A leucine set in a helix, among valines and prolines, was the most distinctive residue of the site examined here. It belonged to a 2Fe-2S iron-sulfur cluster binding domain-containing protein from Treponema, the target for a 72-residue minibinder. All structures and changes in binding reported below were predicted by computation, and none was observed experimentally.

The target sequence, possibly one domain of the protein, was: MKIPVTLDGKKTVLEAFPYEKLINVLRRNGRLSAKCGCGEGVCGACTVCLNGKAVPSCLVPAALARDADIVTLDAFTKTEDYGDIAKGFNKAGIRLCGYCNAGKIFAARAVLNTAVKPARKMIAEQVSHLSPCCTNTDMLVDGILYAFDFKVQRMGAQKNAK

The starting binder was: GTVRRREALIYRELYAYPVFREWPEDPVLGALIRRAIRRLARERPVENRRTAFRALSEALQEAAREYEEARQ

Folding the sequences together gives this model.
């Protein structure tokens, strides 16, 4: 069957079997940053943004993504917000394993989209479901807060350069 | 009872992802999802987050299959 979507900013028609999970279709379409992990919603390896919100692509049947806006890590890694996240994670000493990166990165992205720096407790609650396989919750919260600070610094520098 | 508790765990898992709070705006798909969740709450030992996630995954696949058959 044919499923019209916007994939990484481009209108695309995905071809899928009726029972296929979104992750299989995305990987077949070259989005290899989305990886099959636990299949249980804890590892974060299959995370994508669906209509602006993080979701495990292993949970979503591809047919139900019809007309959705899908952003994968393959596209997000090219953005300035990703640069801030990478700097923040590096400052916190976070070394991602290369497998479960998407869940942690898209959780950080959600925080960077807030107008006001969130409290540590709120960030900890937002990431509490993620596996601590390559980092613990305290380090992840530190990295996200650092990323937020890098974004604020970048946005301030851009405003002043005008 | 037990079935009601299992449904609550599955719905908690579904609404843990904000995209799904908006998703069943299609009344046919929404009805199919609700029907699938009720059936799985009767038939699966839903006791914790992991078993709720598995039941939810099965419910969404069942609803999607039925929805696509109705569209044809």
């Amino acid at each position: 069957m044919k499923i019209p979507v916007t994939l990484d900013g481009k209108k695309t028609v995905l071809e899928a079997f009726p029972y296929e999970k979104l992750i299989n279709v995305l990987r077949r379409n070259g989005r290899l940053s989305a990886k099959c992990g636990c299949g249980e919603g804890v590892c974060g390896a299959c995370t994508v943004c669906l209509n602006g919100k993080a979701v495990p692509s292993c949970l979503v049947p591809a047919a139900l993504a019809r007309d959705a806006d899908i952003v994968t890590l393959d596209a997000f890694t090219k953005t300035e917000d990703y640069g801030d996240i990478a700097k923040g994670f590096n400052k916190a000493g976070i070394r991602l394993c290369g497998y479960c990166n998407a869940g942690k990165i898209f959780a950080a992205r959600a925080v960077l989209n807030t107008a006001v720096k969130p409290a540590r407790k709120m960030i900890a609650e937002q990431v509490s479901h993620l596996s601590p396989c390559c980092t613990n919750t305290d380090m992840l919260v530190d990295g996200i807060l650092y990323a937020f600070d890098f974004k604020v610094q970048r946005m301030g520098a851009q405003k002043n350069a005008k | 009872g037990t079935v009601r508790r299992r449904e609550a765990l599955i719905y908690r898992e579904l609404y843990a992802y904000p995209v799904f709070r908006e998703w069943p705006e299609d009344p046919v798909l929404g009805a199919l999802i609700r029907r699938a969740i009720r059936r799985l709450a009767r038939e699966r030992p839903v006791e914790n987050r992991r078993t709720a996630f598995r039941a939810l995954s099965e419910a969404l696949q069942e609803a999607a299959r039925e929805y696509e058959e109705a569209r044809q």

That leucine, target L59, formed a nonpolar patch with V55, P56, V60, P61 and L64, bordered by a loop carrying E40 and by K21, K53, R66 and H129. The binder met it with its second and fourth helices, along with loop residue Y17 and L29 of the third helix. Each mutant was built on, and compared with, the best design up to that point, termed the incumbent.

## Mutant 1: L60N

Provided L60N was present, the binder's hold on the target was predicted to loosen greatly. Binder L60, in the fourth helix, had rested against target L59 and P61, whereas the mutant could not be placed with confidence. Asparagine is close to leucine in size, but its amide needs hydrogen-bonding partners, which these nonpolar side chains probably could not supply. The starting design remained the incumbent.

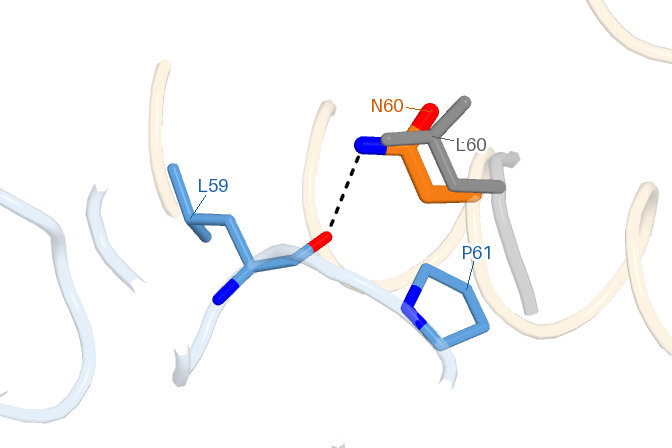
Binder mutation L60N beside target L59 and P61, with the old side chain in gray, the new one in orange and target residues in blue. Dashes in these pictures mark polar contacts in a single prediction; the text counts only contacts that most of the models share.

## Mutant 2: R49L

With R49L, the modelled complex seemed more loosely bound. Binder R49, in the fourth helix, had lain against target H129 and donated a hydrogen bond to the backbone of target G41. No reliable binding arrangement emerged for the leucine, which is shorter and has no side-chain donor, and so may have been ill suited to this polar margin. Arginine was kept.

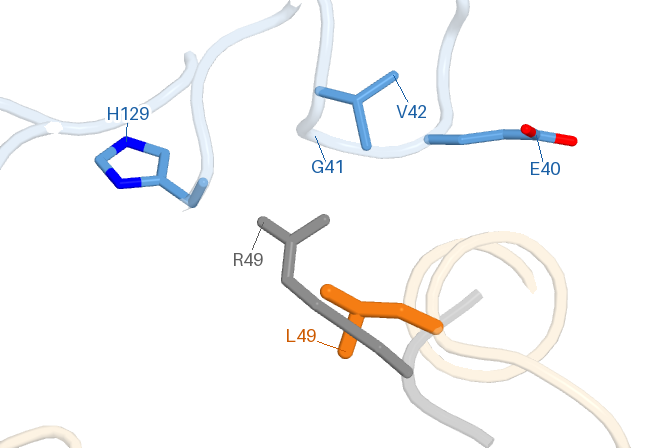
R49L, laid onto the earlier design's pose, with target E40, G41, V42 and H129.

## Mutant 3: F20I

F20I was expected to strengthen the complex with the target. In the binder's second helix, F20 had touched target V55, L59 and V60; the isoleucine touched only L59, and binder R49 lost its hydrogen bond to target G41. These losses did not explain the gain, although a smaller aliphatic group may have fitted the patch more comfortably than a rigid ring. The mutant became the incumbent.

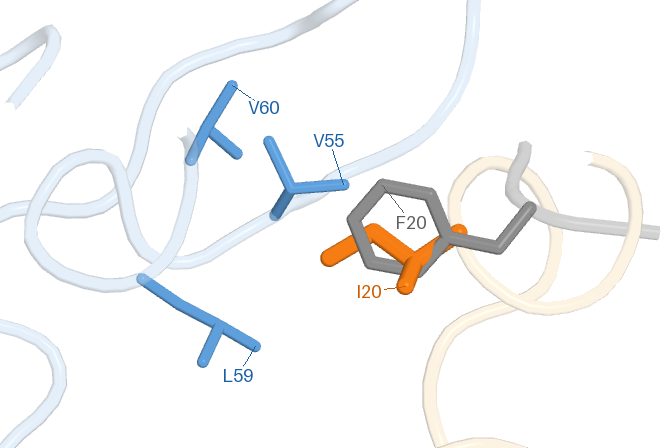
F20I with target V55, L59 and V60.

## Mutant 4: A16G

Once A16G was introduced, the predicted hold on the target weakened sharply. Binder A16, in the first helix, had made no lasting contact with the target, yet the glycine mutant had no dependable pose. Glycine favors helices far less than alanine does, so the cost may have arisen within the binder, just ahead of the interface residue Y17. The mutation was discarded.

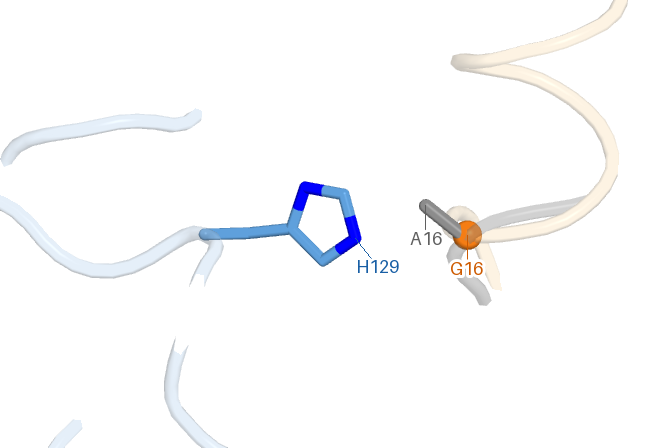
A16G, laid onto the earlier design's pose, with target H129.

## Mutant 5: R49T and E68I

With R49T and E68I together, the computed complex seemed far more loosely bound. In the incumbent, binder R49 lay against target H129 and now hydrogen-bonded to its backbone, while binder E68, further along the fourth helix, touched target M1 and A63 and formed a salt bridge with R66. The mutant's position on the target was uncertain. Both charges had given way to β-branched side chains, which suit helices poorly, but the loss could not be assigned to either mutation. Neither was retained.

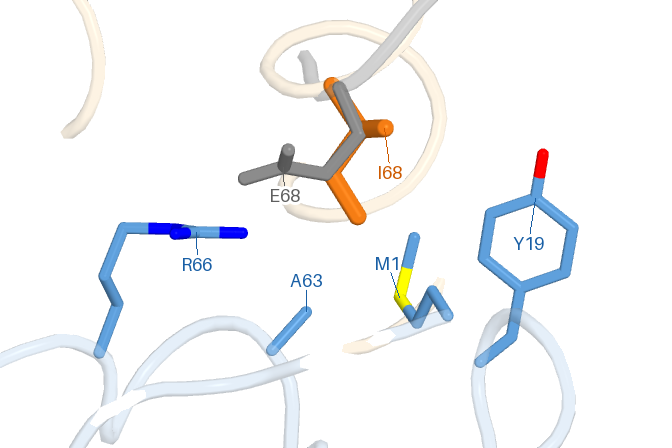
E68I with target M1, Y19, A63 and R66.

## Mutant 6: L56V

L56V was expected to weaken the complex. Binder L56, in the fourth helix, had reached target L59, but the valine made no steady contact. Binder F53 also lost touch with target P56, and binder Q61 with target K21. Valine, though nonpolar, was apparently too short to span the gap, and the incumbent stood.

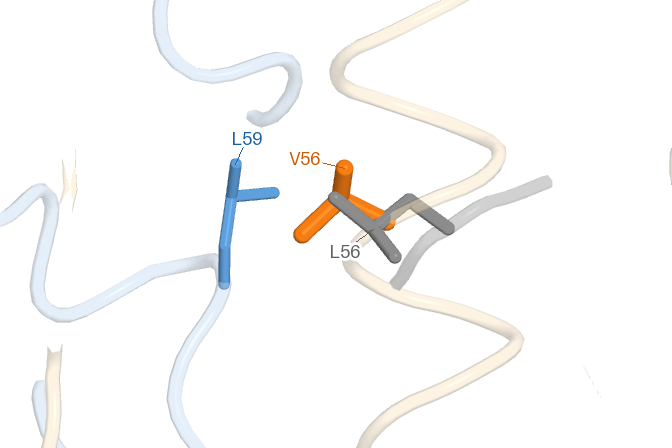
L56V with target L59.

## Mutant 7: R49Q and L56Y

Where R49Q and L56Y were both present, the binder's hold was predicted to slacken severely. The contacts of binder R49 with target H129 and of binder L56 with target L59 gave way to an unresolved binding mode. Glutamine can donate hydrogen bonds but lacks arginine's reach and charge, and tyrosine may have crowded the space beside target L59. Either could have been responsible, and both were dropped.

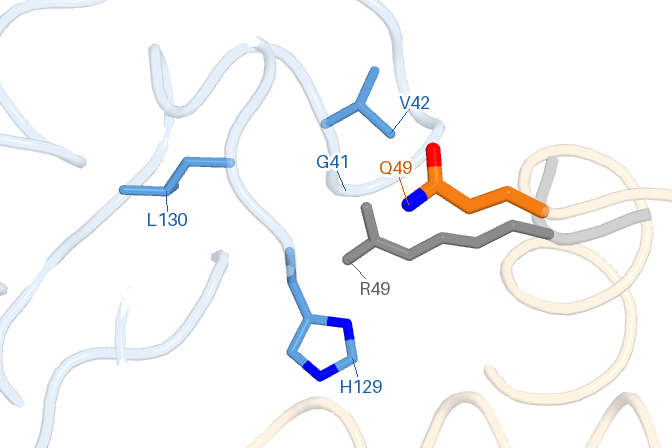
R49Q, laid onto the earlier design's pose, with target G41, V42, H129 and L130.

## Mutant 8: L29N

With L29N, the predicted complex appeared much less tightly bound. Binder L29, in the third helix, had met target L64 at one end of the nonpolar patch, and the mutant could not be docked convincingly. As at binder position 60, a polar amide was probably a poor partner for leucine, although disruption of the binder's own packing was also possible. L29 was kept.

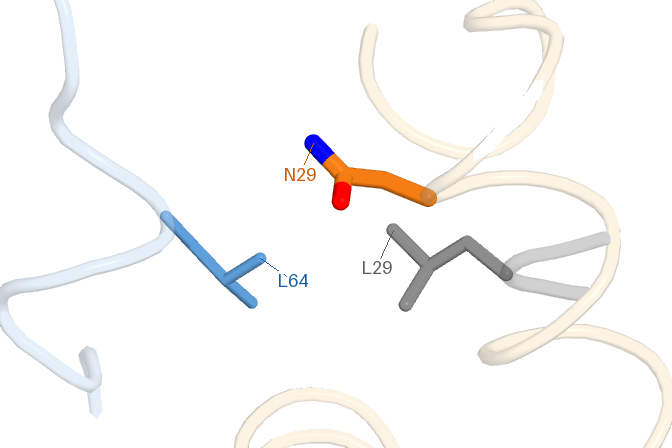
L29N with target L64.

## Mutant 9: R50N and F53L

The combination of R50N and F53L was expected to weaken the complex substantially. In the fourth helix, binder R50 had formed a salt bridge with target E40, and the ring of binder F53 had spread across target G39, E40, G41, P56, C58 and L59. No trustworthy pose was obtained for the mutant. It lacked both a complementary charge and a broad, flat surface suited to lying over glycines, and these effects could not be separated. The incumbent was unchanged.

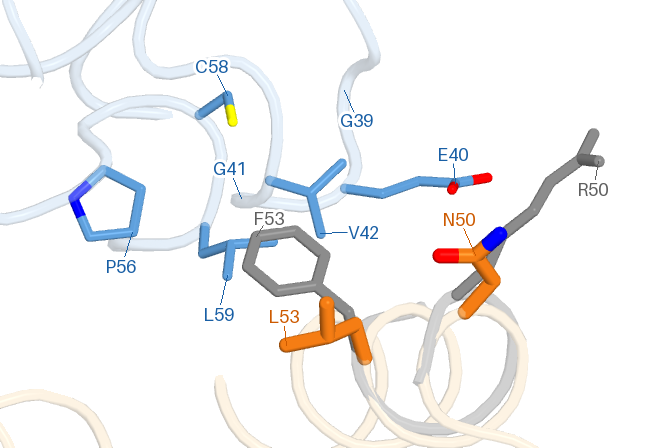
F53L and R50N with target G39, E40, G41, V42, P56, C58 and L59.

## Mutant 10: T51S

Provided T51S was present, the binder's hold was predicted to tighten. Neither threonine nor serine at this position in the fourth helix made a steady contact with the target, so the interface offered no explanation. Removing the β-branch may have eased the helix between binder R50 and F53. This mutant, which also carried F20I, became the incumbent.

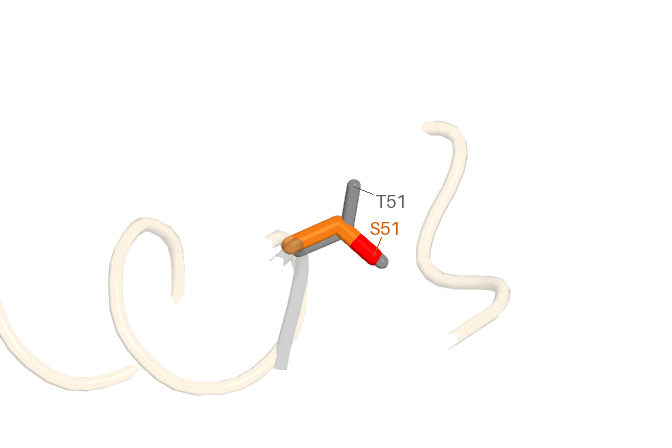
T51S, with no target residue close enough to be drawn.

## Mutant 11: P18E

With P18E, the modelled complex seemed far looser. Binder P18, early in the second helix, had touched target K53, and the glutamate did so too, without forming a salt bridge. Binder Y17 gained contact with target V55, but binder V19, I20 and W23 parted from target V55, L59 and P61, respectively. Proline's rigidity had perhaps held this helix against the patch, and it was retained.

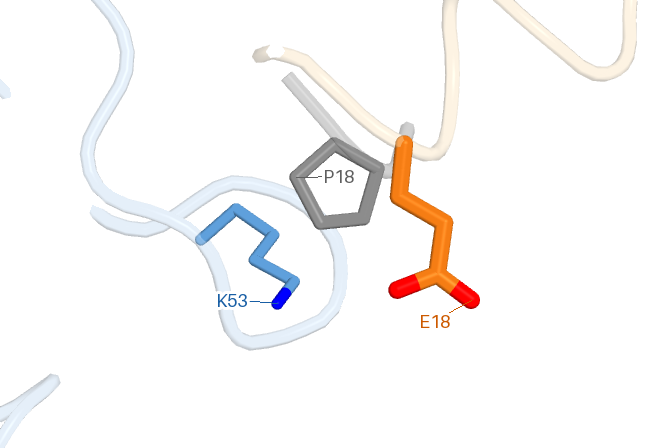
P18E with target K53, the old binder laid onto the new pose.

## Mutant 12: R50M

R50M was expected to weaken the complex markedly. Binder R50 had lain against target E40 and V42 and paired with the charge of E40, whereas the methionine turned to target G41 and H129. The binder shifted, separating its P18, V19 and W23 from target K53, L50 and P61, respectively. Since methionine is long and flexible but neutral, the salt bridge had probably helped to position the whole binder. The mutant was set aside.

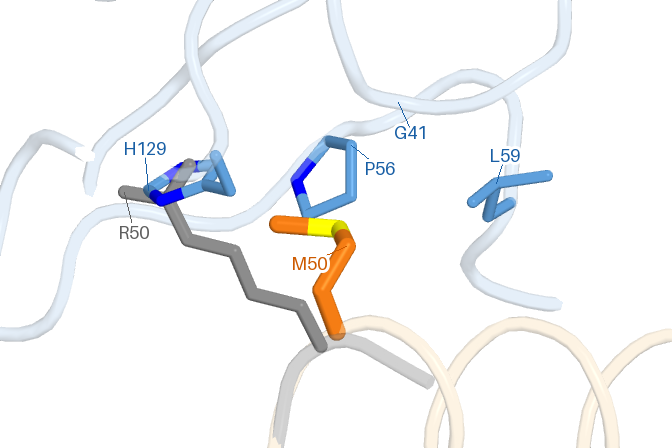
R50M with target G41, P56, L59 and H129, the old binder laid onto the new pose.

## Mutant 13: I20L and R65A

When I20L and R65A were both present, the predicted hold on the target tightened. Binder L20 reached target V55 as well as L59, and binder Y17 also gained contact with V55. In the fourth helix, R65 had leaned on target Y19, while the alanine only grazed target P18 and Y19. Binder P18 lost its contact with target K53, and binder Q61 its packing against target Y19. Leucine may have fitted the patch better, and alanine favors helices, but neither could be credited alone. Both passed into the new incumbent.

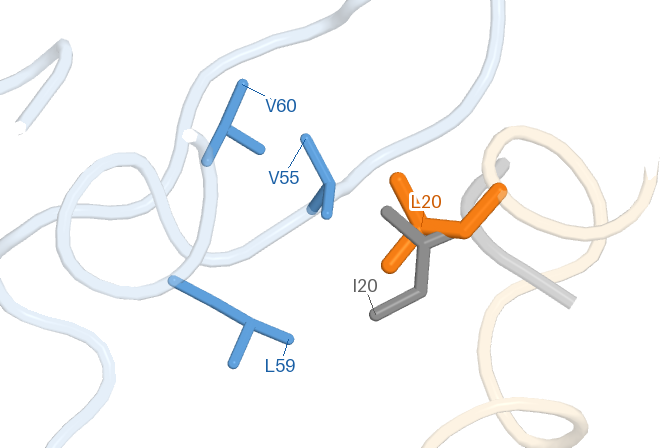
I20L with target V55, L59 and V60.

## Mutant 14: Q61R

With Q61R, the computed complex seemed much more loosely bound. Binder Q61, in the fourth helix, had hydrogen-bonded to the backbone of target Y19 and rested against K21. The arginine scarcely met either residue, and the binder adopted a different pose. Its extra length and a positive charge near the target lysine were plausible causes. Glutamine was kept.

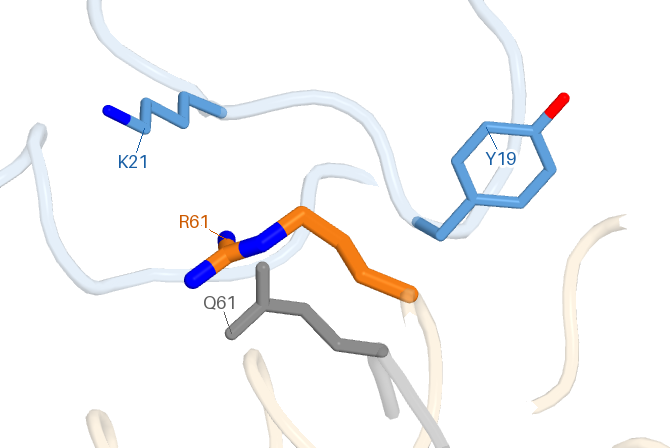
Q61R with target Y19 and K21, the old binder laid onto the new pose.

## Mutant 15: A64L

A64L was expected to weaken the complex greatly. Binder A64, in the fourth helix, had nestled against target P61 and L64, and the mutant yielded no well-defined arrangement. Although leucine matched the chemistry of this surface, there was probably little room for more than a methyl group. The mutation was not adopted.

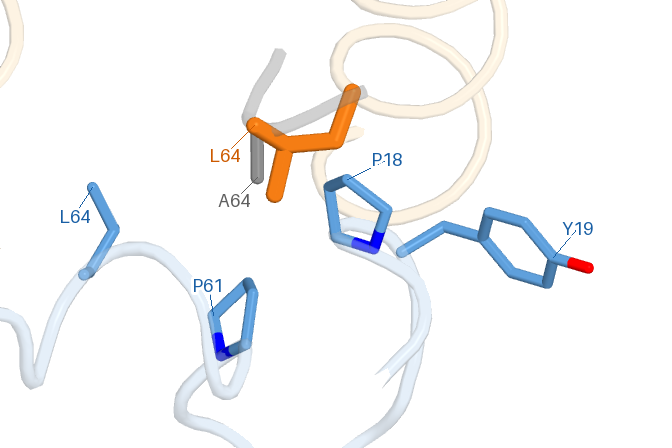
Binder A64L with target P18, Y19, P61 and L64.

## Mutant 16: A16R

With A16R in place, the binder's hold was predicted to stay about the same. Unlike the alanine, the arginine reached target H129. Binder R49 also regained a hydrogen bond to that residue's backbone, and binder Q61 packed against target Y19 again. The added contacts brought no clear benefit, and the incumbent was retained. The tolerance of arginine, but not glycine, was consistent with a need for a helix-favoring residue here.

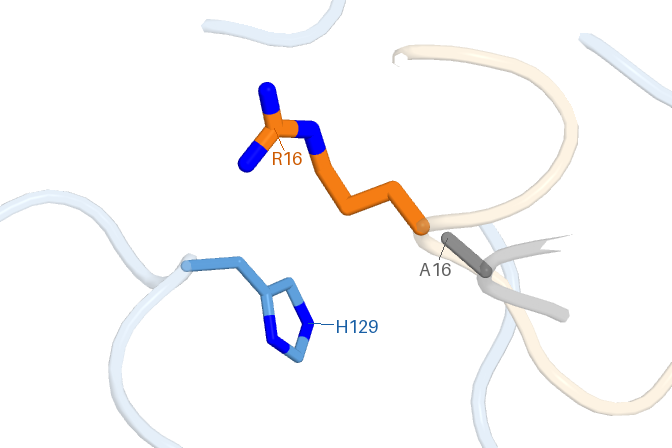
A16R with target H129.

## The final design and the demands of the site

Mutant 13 was the best design overall. It differed from the start by F20L, T51S and R65A, and was predicted to bind far better, with a confidently modelled interface.

Its sequence was: GTVRRREALIYRELYAYPVLREWPEDPVLGALIRRAIRRLARERPVENRRSAFRALSEALQEAAAEYEEARQ

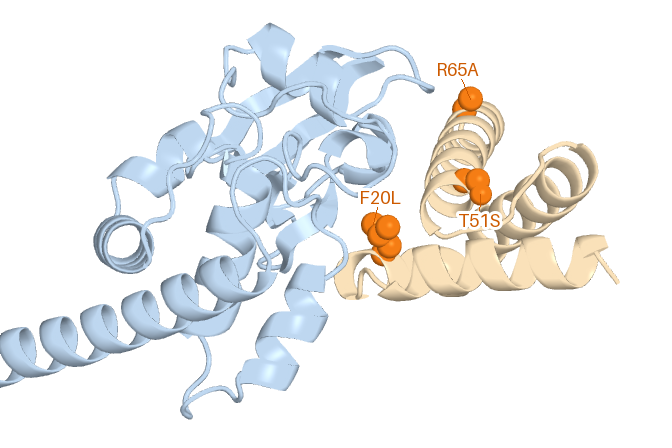
The final complex, with the target in pale blue, the binder in pale orange and the side chains that differ from the start as orange spheres.

The predictions favored closely fitted nonpolar side chains on the target patch: leucines at binder positions 20, 56 and 60 around target L59, with L29 and a small A64 against target L64. Binder Y17, V19, W23 and F53 completed this surface, although none was varied alone. At the margins, they favored arginine at binder position 50 for target E40, arginine at 49 beside target H129, and a neutral glutamine at 61 for the backbone of target Y19. Binder R54 and E68 supplied further salt bridges to target E40 and R66, and S57 a hydrogen bond to the backbone of target C58, but their individual worth was not established.

In supporting positions, the predictions favored proline at 18, serine over threonine at 51, and alanine or arginine over glycine at 16. They argued against polar amides on the patch, a shorter side chain at 56, added bulk at 64, loss of the charge at 49 or 50, and arginine opposite target K21.